Client: The target is a TIGR01244 family phosphatase.

Target sequence: MSNKINIFKISNDYSVAEQIFPEDLTEIKAAGFLAVICNRPDHEEFSQPTADAIADKCKKLGILFYHIPVLNMPIEDESIIKQHLIVKKSDGPVLAYCRSGQRSTVIWHAGLGNKLQIFDK

Starting minibinder sequence: RVPGVTLEDLIEEFRKLAERMEEAEKRGELNPVAGFPEGLEILREAVRLGFSREEMIEALRRLKKEYDEDYENIFWRIYGLIRVLQ

Predicted structure:
Amino acid sequence: MSNKINIFKISNDYSVAEQIFPEDLTEIKAAGFLAVICNRPDHEEFSQPTADAIADKCKKLGILFYHIPVLNMPIEDESIIKQHLIVKKSDGPVLAYCRSGQRSTVIWHAGLGNKLQIFDK
Amino acid sequence: RVPGVTLEDLIEEFRKLAERMEEAEKRGELNPVAGFPEGLEILREAVRLGFSREEMIEALRRLKKEYDEDYENIFWRIYGLIRVLQ
Repeated sequence: MSNKINIFKISNDYSVAEQIFPEDLTEIKAAGFLAVICNRPDHEEFSQPTADAIADKCKKLGILFYHIPVLNMPIEDESIIKQHLIVKKSDGPVLAYCRSGQRSTVIWHAGLGNKLQIFDK
Repeated sequence: RVPGVTLEDLIEEFRKLAERMEEAEKRGELNPVAGFPEGLEILREAVRLGFSREEMIEALRRLKKEYDEDYENIFWRIYGLIRVLQ
């Protein structure tokens, strides 16, 4: 199956995607991702695979899996810290997803404060 | 801060960005990353012009008040940029 998932690169270490499915993880592994973060709460849509279904496939493929659900604004500080720590500690690129990738994008940017180059002057 | 540059000027730069995001959303073309590279560049320029963190947050908060809750995608982007500053 040559499904192309839309992966949006934010940095060398962090990319985001729309909802992924267990069958996408072979391609995700082949692309070099070492870890997957699900930022989507379970049961937002009828056809949504659970985080556990994705985690099971990740385990079979040797991909680390984390579930950091983001429901709405504001995002819990603990979630922001955990998201950044996972990426910081990873030895390779991390893919985060939710329904559209938007929450995964926002949680990453929310944690940039101490690392953000805009204040290096 | 640079003389002659006002908080309203900063708000207007963010407003222009928000308007582009609204147009993209109406066309079904708003991807999850869109708006963040541009928003960060506006923040970088605001720092070069001497705006404080508090002034930049205030600009974004004032822009947010121009939108109602039906603009969820815009709200998420504004929220994200505010959190960059916090």

Consultant: All structures and binding outcomes here are predictions from modelled complexes, not measurements.

Client: The first trial swaps R77→L in the binder's helix 4, where the arginine hydrogen-bonds to target Q102. How does that alter the interaction?

Consultant: The predicted interaction is enhanced, and this becomes the running best. L77 has no lasting target contact, so the contacts don't explain the gain. Leucine may simply suit this part of the helix.

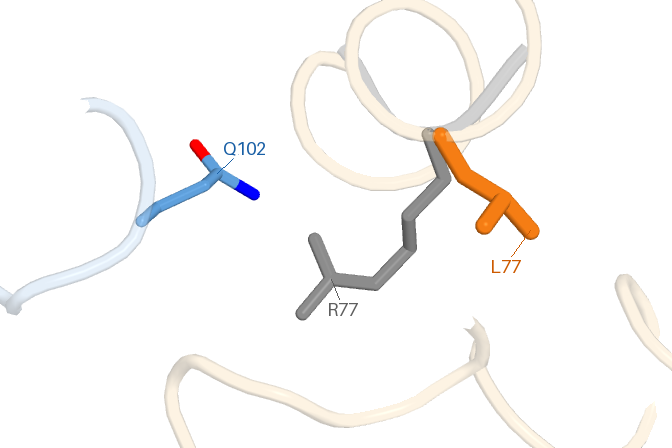
R77→L beside target Q102, with the old side chain gray, the new one orange and the target blue. Dashes in these pictures mark polar contacts in a single prediction; the text counts only contacts that most of the models share.

Client: The next trial combines G35→N, K64→F and L77→H, all at binder positions without a steady target contact. Should they be kept?

Consultant: No; they are predicted to undermine binding badly. Only H77 reaches the target, grazing Q102. Binder E72 gains a salt bridge to target R99, but binder P32 loses target F8, G101 and its backbone hydrogen bond to T105. That loop shift may be costly, though no single swap can be blamed.

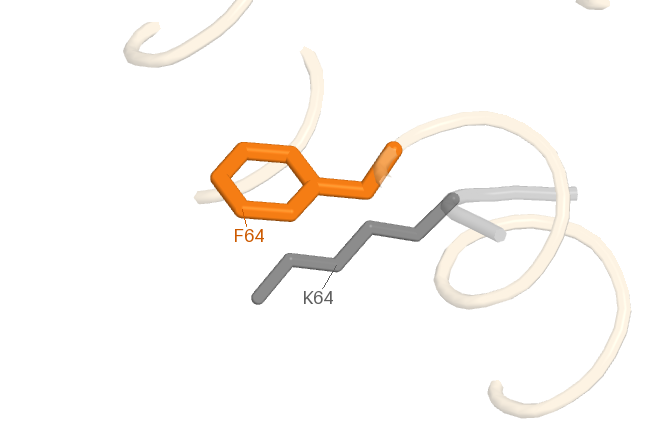
K64→F, with no target residue near enough to draw.

Client: Binder R83 forms a salt bridge with target D77 and rests against A110, while binder L85 brushes target F119. Verdict on R83→Q with L85→I?

Consultant: Highly detrimental in the prediction, which finds no reliable placement for the binder. Neutral glutamine cannot form the salt bridge, a plausible cause, but the swaps aren't separated.

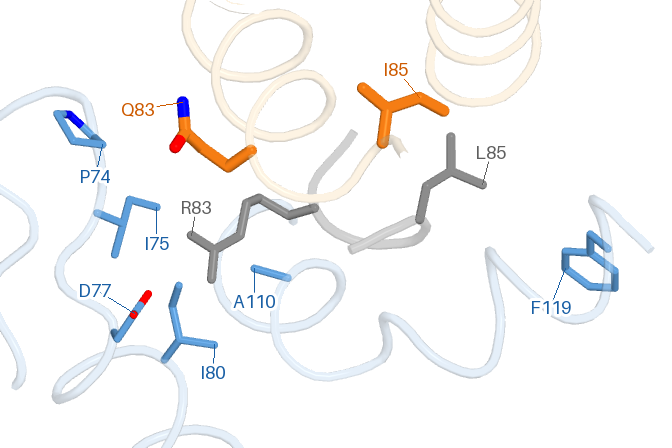
R83→Q and L85→I near target D77, A110 and F119.

Client: Does the binder bind better with just L77→H, replacing a leucine that has no steady target contact?

Consultant: No, the prediction is worse, though less severely than when this swap had company. H77 makes no stable contact either, and binder P32 again loses its hydrogen bond to target T105. Histidine favors helices less than leucine, so the effect may be indirect. L77 stays.

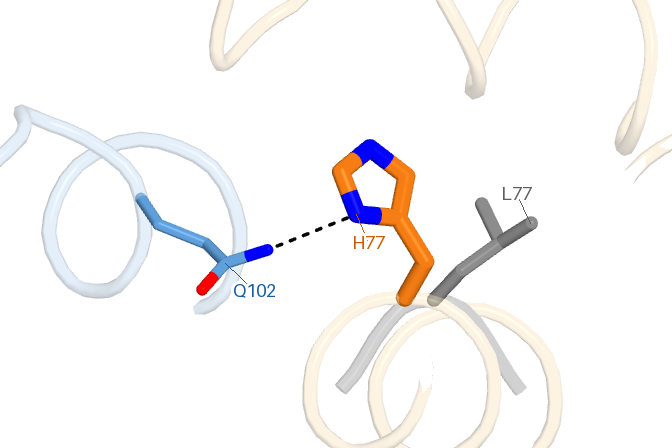
L77→H with target Q102.

Client: Now F36→W, R83→K and V84→G. On the target, binder F36 lies against T105, V106 and H109, binder R83 against D77 and A110, and binder V84 against H109 and L112. Is binding up, down or flat?

Consultant: Predicted binding is far down, and the binder's position becomes too uncertain to read contacts. Tryptophan may crowd its site, lysine has less reach than arginine, and glycine can loosen a helix. Any of these could contribute.

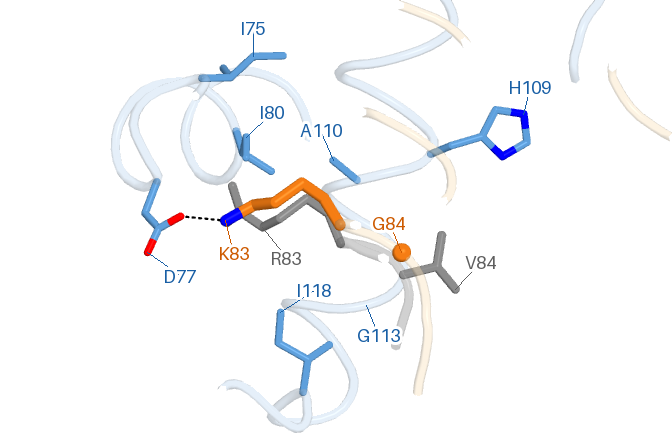
R83→K and V84→G near target D77, H109 and A110.

Client: How do F36→Q, R53→H and G80→N alter the interaction? Binder F36 covers that same patch, R53 leans on target F119, and G80 just reaches target V106.

Consultant: The modelled interaction is greatly diminished. Q36 keeps target T105 and hydrogen-bonds to Q102, but gives up V106 and H109. H53 leaves target F119, and N80 presses against target V106. Lost nonpolar packing or crowding where glycine sat could be responsible.

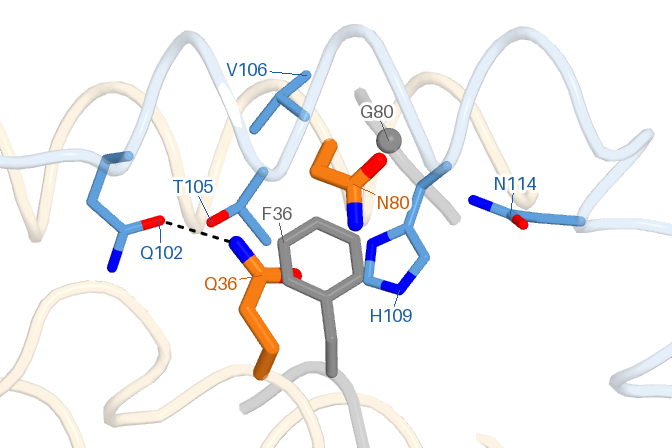
F36→Q and G80→N with target Q102, T105, V106 and H109.

Client: Binder L30 sits in a loop with no regular target partner. Should L30→F go forward?

Consultant: Optional; predicted binding is about the same, and the running best still carries only R77→L. F30 settles against target S100 and Q102, and binder E72 pairs with target R99 and R103. However, binder F36 slips off target T105 and V106, so gains and losses may cancel.

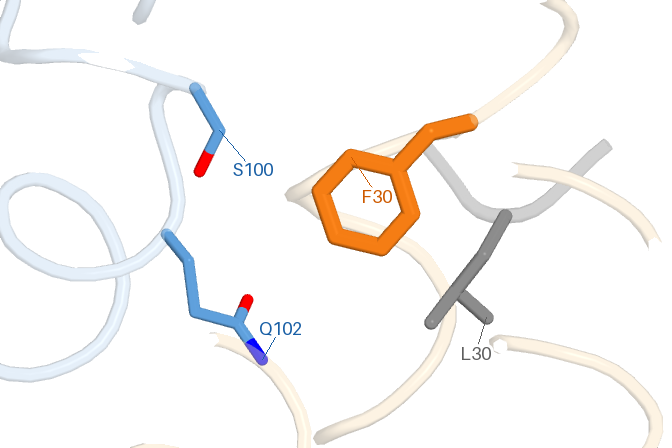
L30→F beside target S100 and Q102.

Client: Verdict on R27→K, in binder helix 1, where the arginine has no lasting target contact?

Consultant: Neutral, by the prediction, and it isn't adopted. K27 also stays off the target, although binder F75 loses its contact with target M73. Keeping a positive charge away from the interface probably changes little.

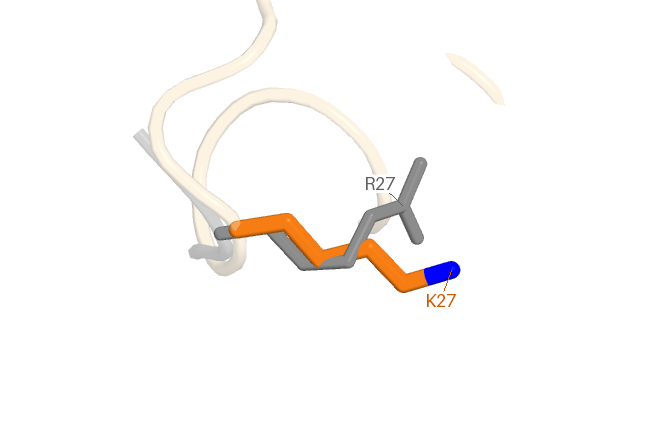
R27→K, with no target residue within drawing range.

Client: Does the binder do better with R83→L and L85→F? These replace the arginine meeting target D77 and A110, and the leucine skimming target F119.

Consultant: No, it is predicted to bind much worse, with no dependable bound arrangement. Glutamine, lysine and leucine at binder position 83 have now all accompanied this result. That suggests arginine's reach and hydrogen bonding matter beyond its charge, though each trial includes other swaps.

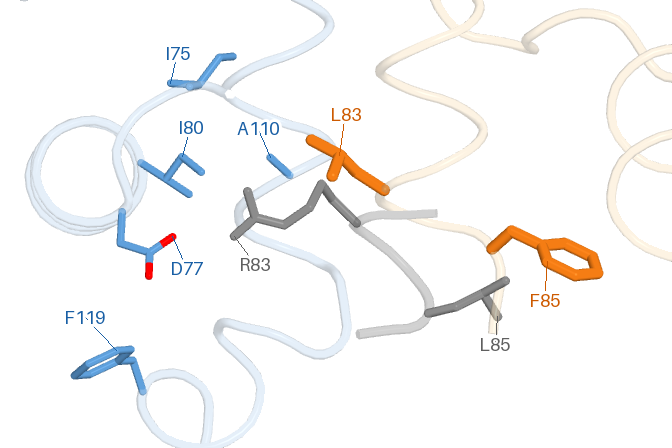
R83→L and L85→F near target D77, A110 and F119.

Client: Up, down or flat for L30→F with F75→R? Binder L30 lacks a steady partner, and F75, in helix 4, rests on target M73.

Consultant: Up, in the prediction, and both join the running best. F30 again meets target S100 and Q102, binder E72 again bridges to target R99 and R103, and R75 only grazes target M73. Since L30→F alone is neutral, F75→R appears to make the difference, by itself or together with F30. Its own faint contact doesn't explain why.

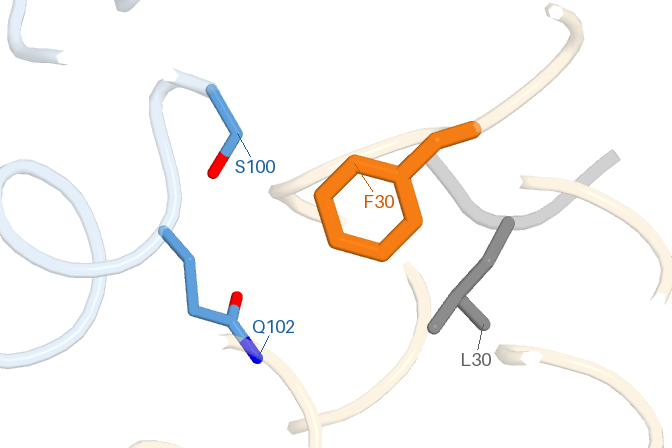
L30→F with target S100 and Q102.

Client: Next come F36→L, R44→E and N73→F. Binder F36 now touches target H109, and binder R44 touches target I118. Binder N73 hydrogen-bonds to target S100 and lies against Q102, with a backbone hydrogen bond there too. What happens to the interaction?

Consultant: It is predicted to be sharply diminished. L36 touches target T105 and H109, and E44 keeps target I118. F73 holds target Q102 but loses the S100 bond, while binder loop residues F30, P32 and V33 each shed a contact. A bulky ring at this polar site may displace the loop, but the smaller side chain at 36 or the charge reversal at 44 could also matter.

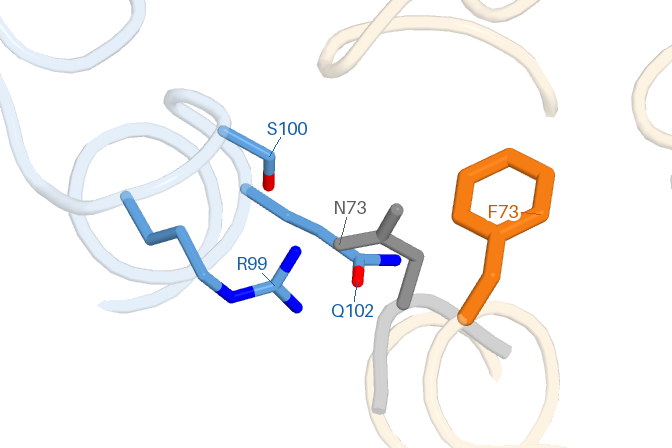
N73→F near target R99, S100 and Q102.

Client: Should F30→S and V84→W be adopted? Binder F30 lies over target S100 and Q102, and binder V84 now touches target N114.

Consultant: No; they are expected to weaken binding. S30 leaves both partners and merely brushes target F8. W84 meets target G113 and makes a backbone hydrogen bond with N114, but binder L40 and L43 come off target I118. Either the lost ring at 30 or the added bulk at 84 could outweigh the new bond.

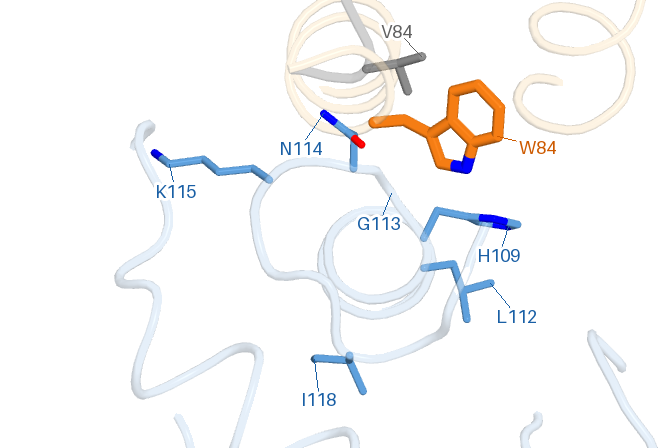
V84→W among target H109, G113, N114 and I118.

Client: Verdict on V2→S, K64→F and V84→E? Binder V2 has no steady target contact, K64 in helix 3 now rests on target M73, and V84 touches target N114.

Consultant: Beneficial, as computed, so all three enter the running best. S2 stays off the target, F64 keeps target M73, and E84 lightly touches target H109, N114, K115 and I118. An aromatic ring suits methionine, and glutamate may suit that largely polar edge, but the credit can't be assigned. K64→F also appeared in an earlier losing trial, where it had no steady contact.

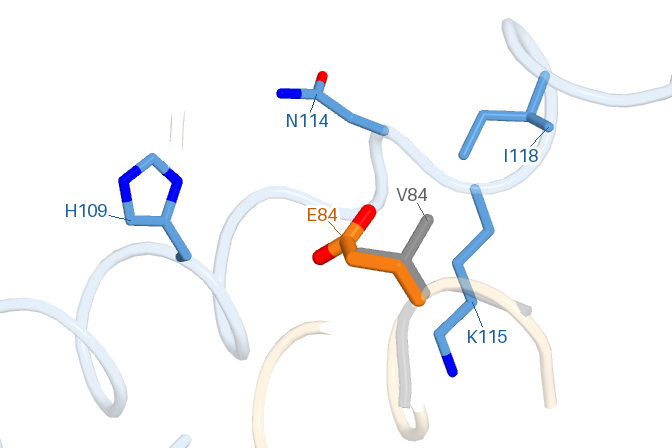
V84→E with target H109, N114, K115 and I118.

Client: Does the binder bind better with E84→Q, given the glutamate's light touch on that edge?

Consultant: No, the prediction is about the same, so E84 stays. Q84 brushes the same target residues, which suggests the negative charge isn't needed, even near target K115.

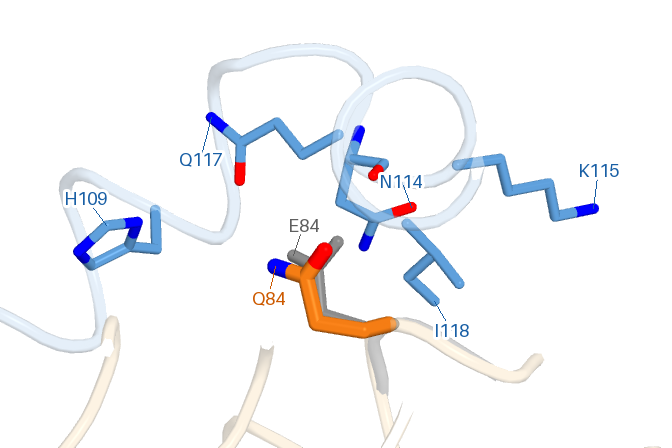
E84→Q with target H109, N114, K115 and I118.

Client: Up, down or flat for P32→A with F36→L? Binder P32 nestles among target F8, V16, S100 and G101, its backbone hydrogen-bonded to T105. Binder F36 lies against target H109.

Consultant: Far down, in the model. A32 keeps target G101 and the T105 bond but loses F8, V16 and S100, while L36 still touches target H109. Proline's ring probably both fills this hollow and stiffens the loop. Still, F36→L occurs in another large loss and may share the blame.

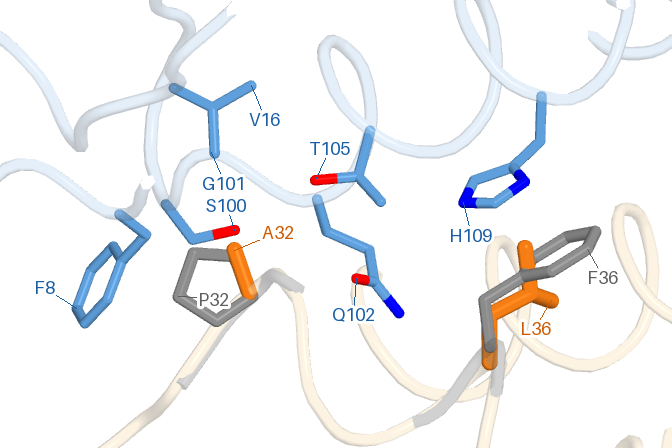
P32→A and F36→L with target F8, V16, G101, T105 and H109.

Client: How do W76→M and Y79→V, in binder helix 4, alter the interaction? W76 spans target V70, N72, M73, I75, R103 and V106. Y79 covers target M73, P74, I75 and V106, and hydrogen-bonds to the I75 backbone.

Consultant: The predicted interaction is greatly diminished. M76 loses target N72 and M73, while V79 keeps only target M73 and P74, without the hydrogen bond. The smaller side chains probably can't cover this broad surface, though their separate effects are unknown.

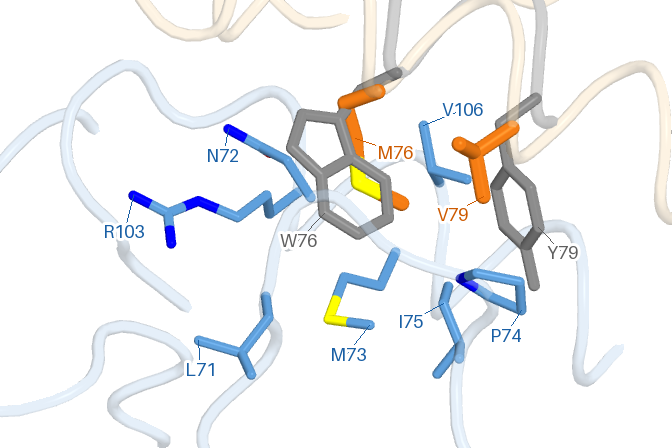
W76→M and Y79→V with target N72, M73, P74, I75, R103 and V106.

Client: Which design is best overall?

Consultant: The one carrying V2→S, L30→F, K64→F, F75→R, R77→L and V84→E. It is predicted to bind far better than the start, with a confidently modelled interface.

Final sequence: RSPGVTLEDLIEEFRKLAERMEEAEKRGEFNPVAGFPEGLEILREAVRLGFSREEMIEALRRLFKEYDEDYENIRWLIYGLIRELQ

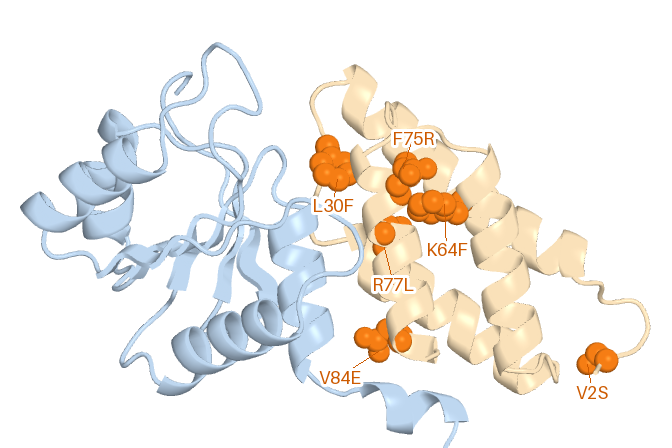
The whole final complex, with the target pale blue, the binder pale orange and side chains that differ from the start as orange spheres.

Client: What does this target want from a binder?

Consultant: Along binder helix 4, the predictions favor large aromatics, W76 and Y79, over target M73, I75 and V106. Polar anchors flank them: binder R83 pairs with target D77, binder E72 with target R99 and R103, and binder N73 hydrogen-bonds around target S100.

In the binder's loop, they favor proline at 32, with N31 and V33 beside it on target F8 and phenylalanine at 30 over target S100 and Q102. Binder F36 and F64 meet target H109 and M73 respectively, while binder V47, R53, M56 and L85 gather around target F119. Leucine is preferred at binder position 77, arginine suits 75 alongside F30, and glutamate or glutamine serves at 84.

The predictions argue against histidine at 77. From combined swaps only, they also argue against replacing binder R83, F36 or N73, shrinking P32, W76 or Y79, and putting glycine or tryptophan at 84.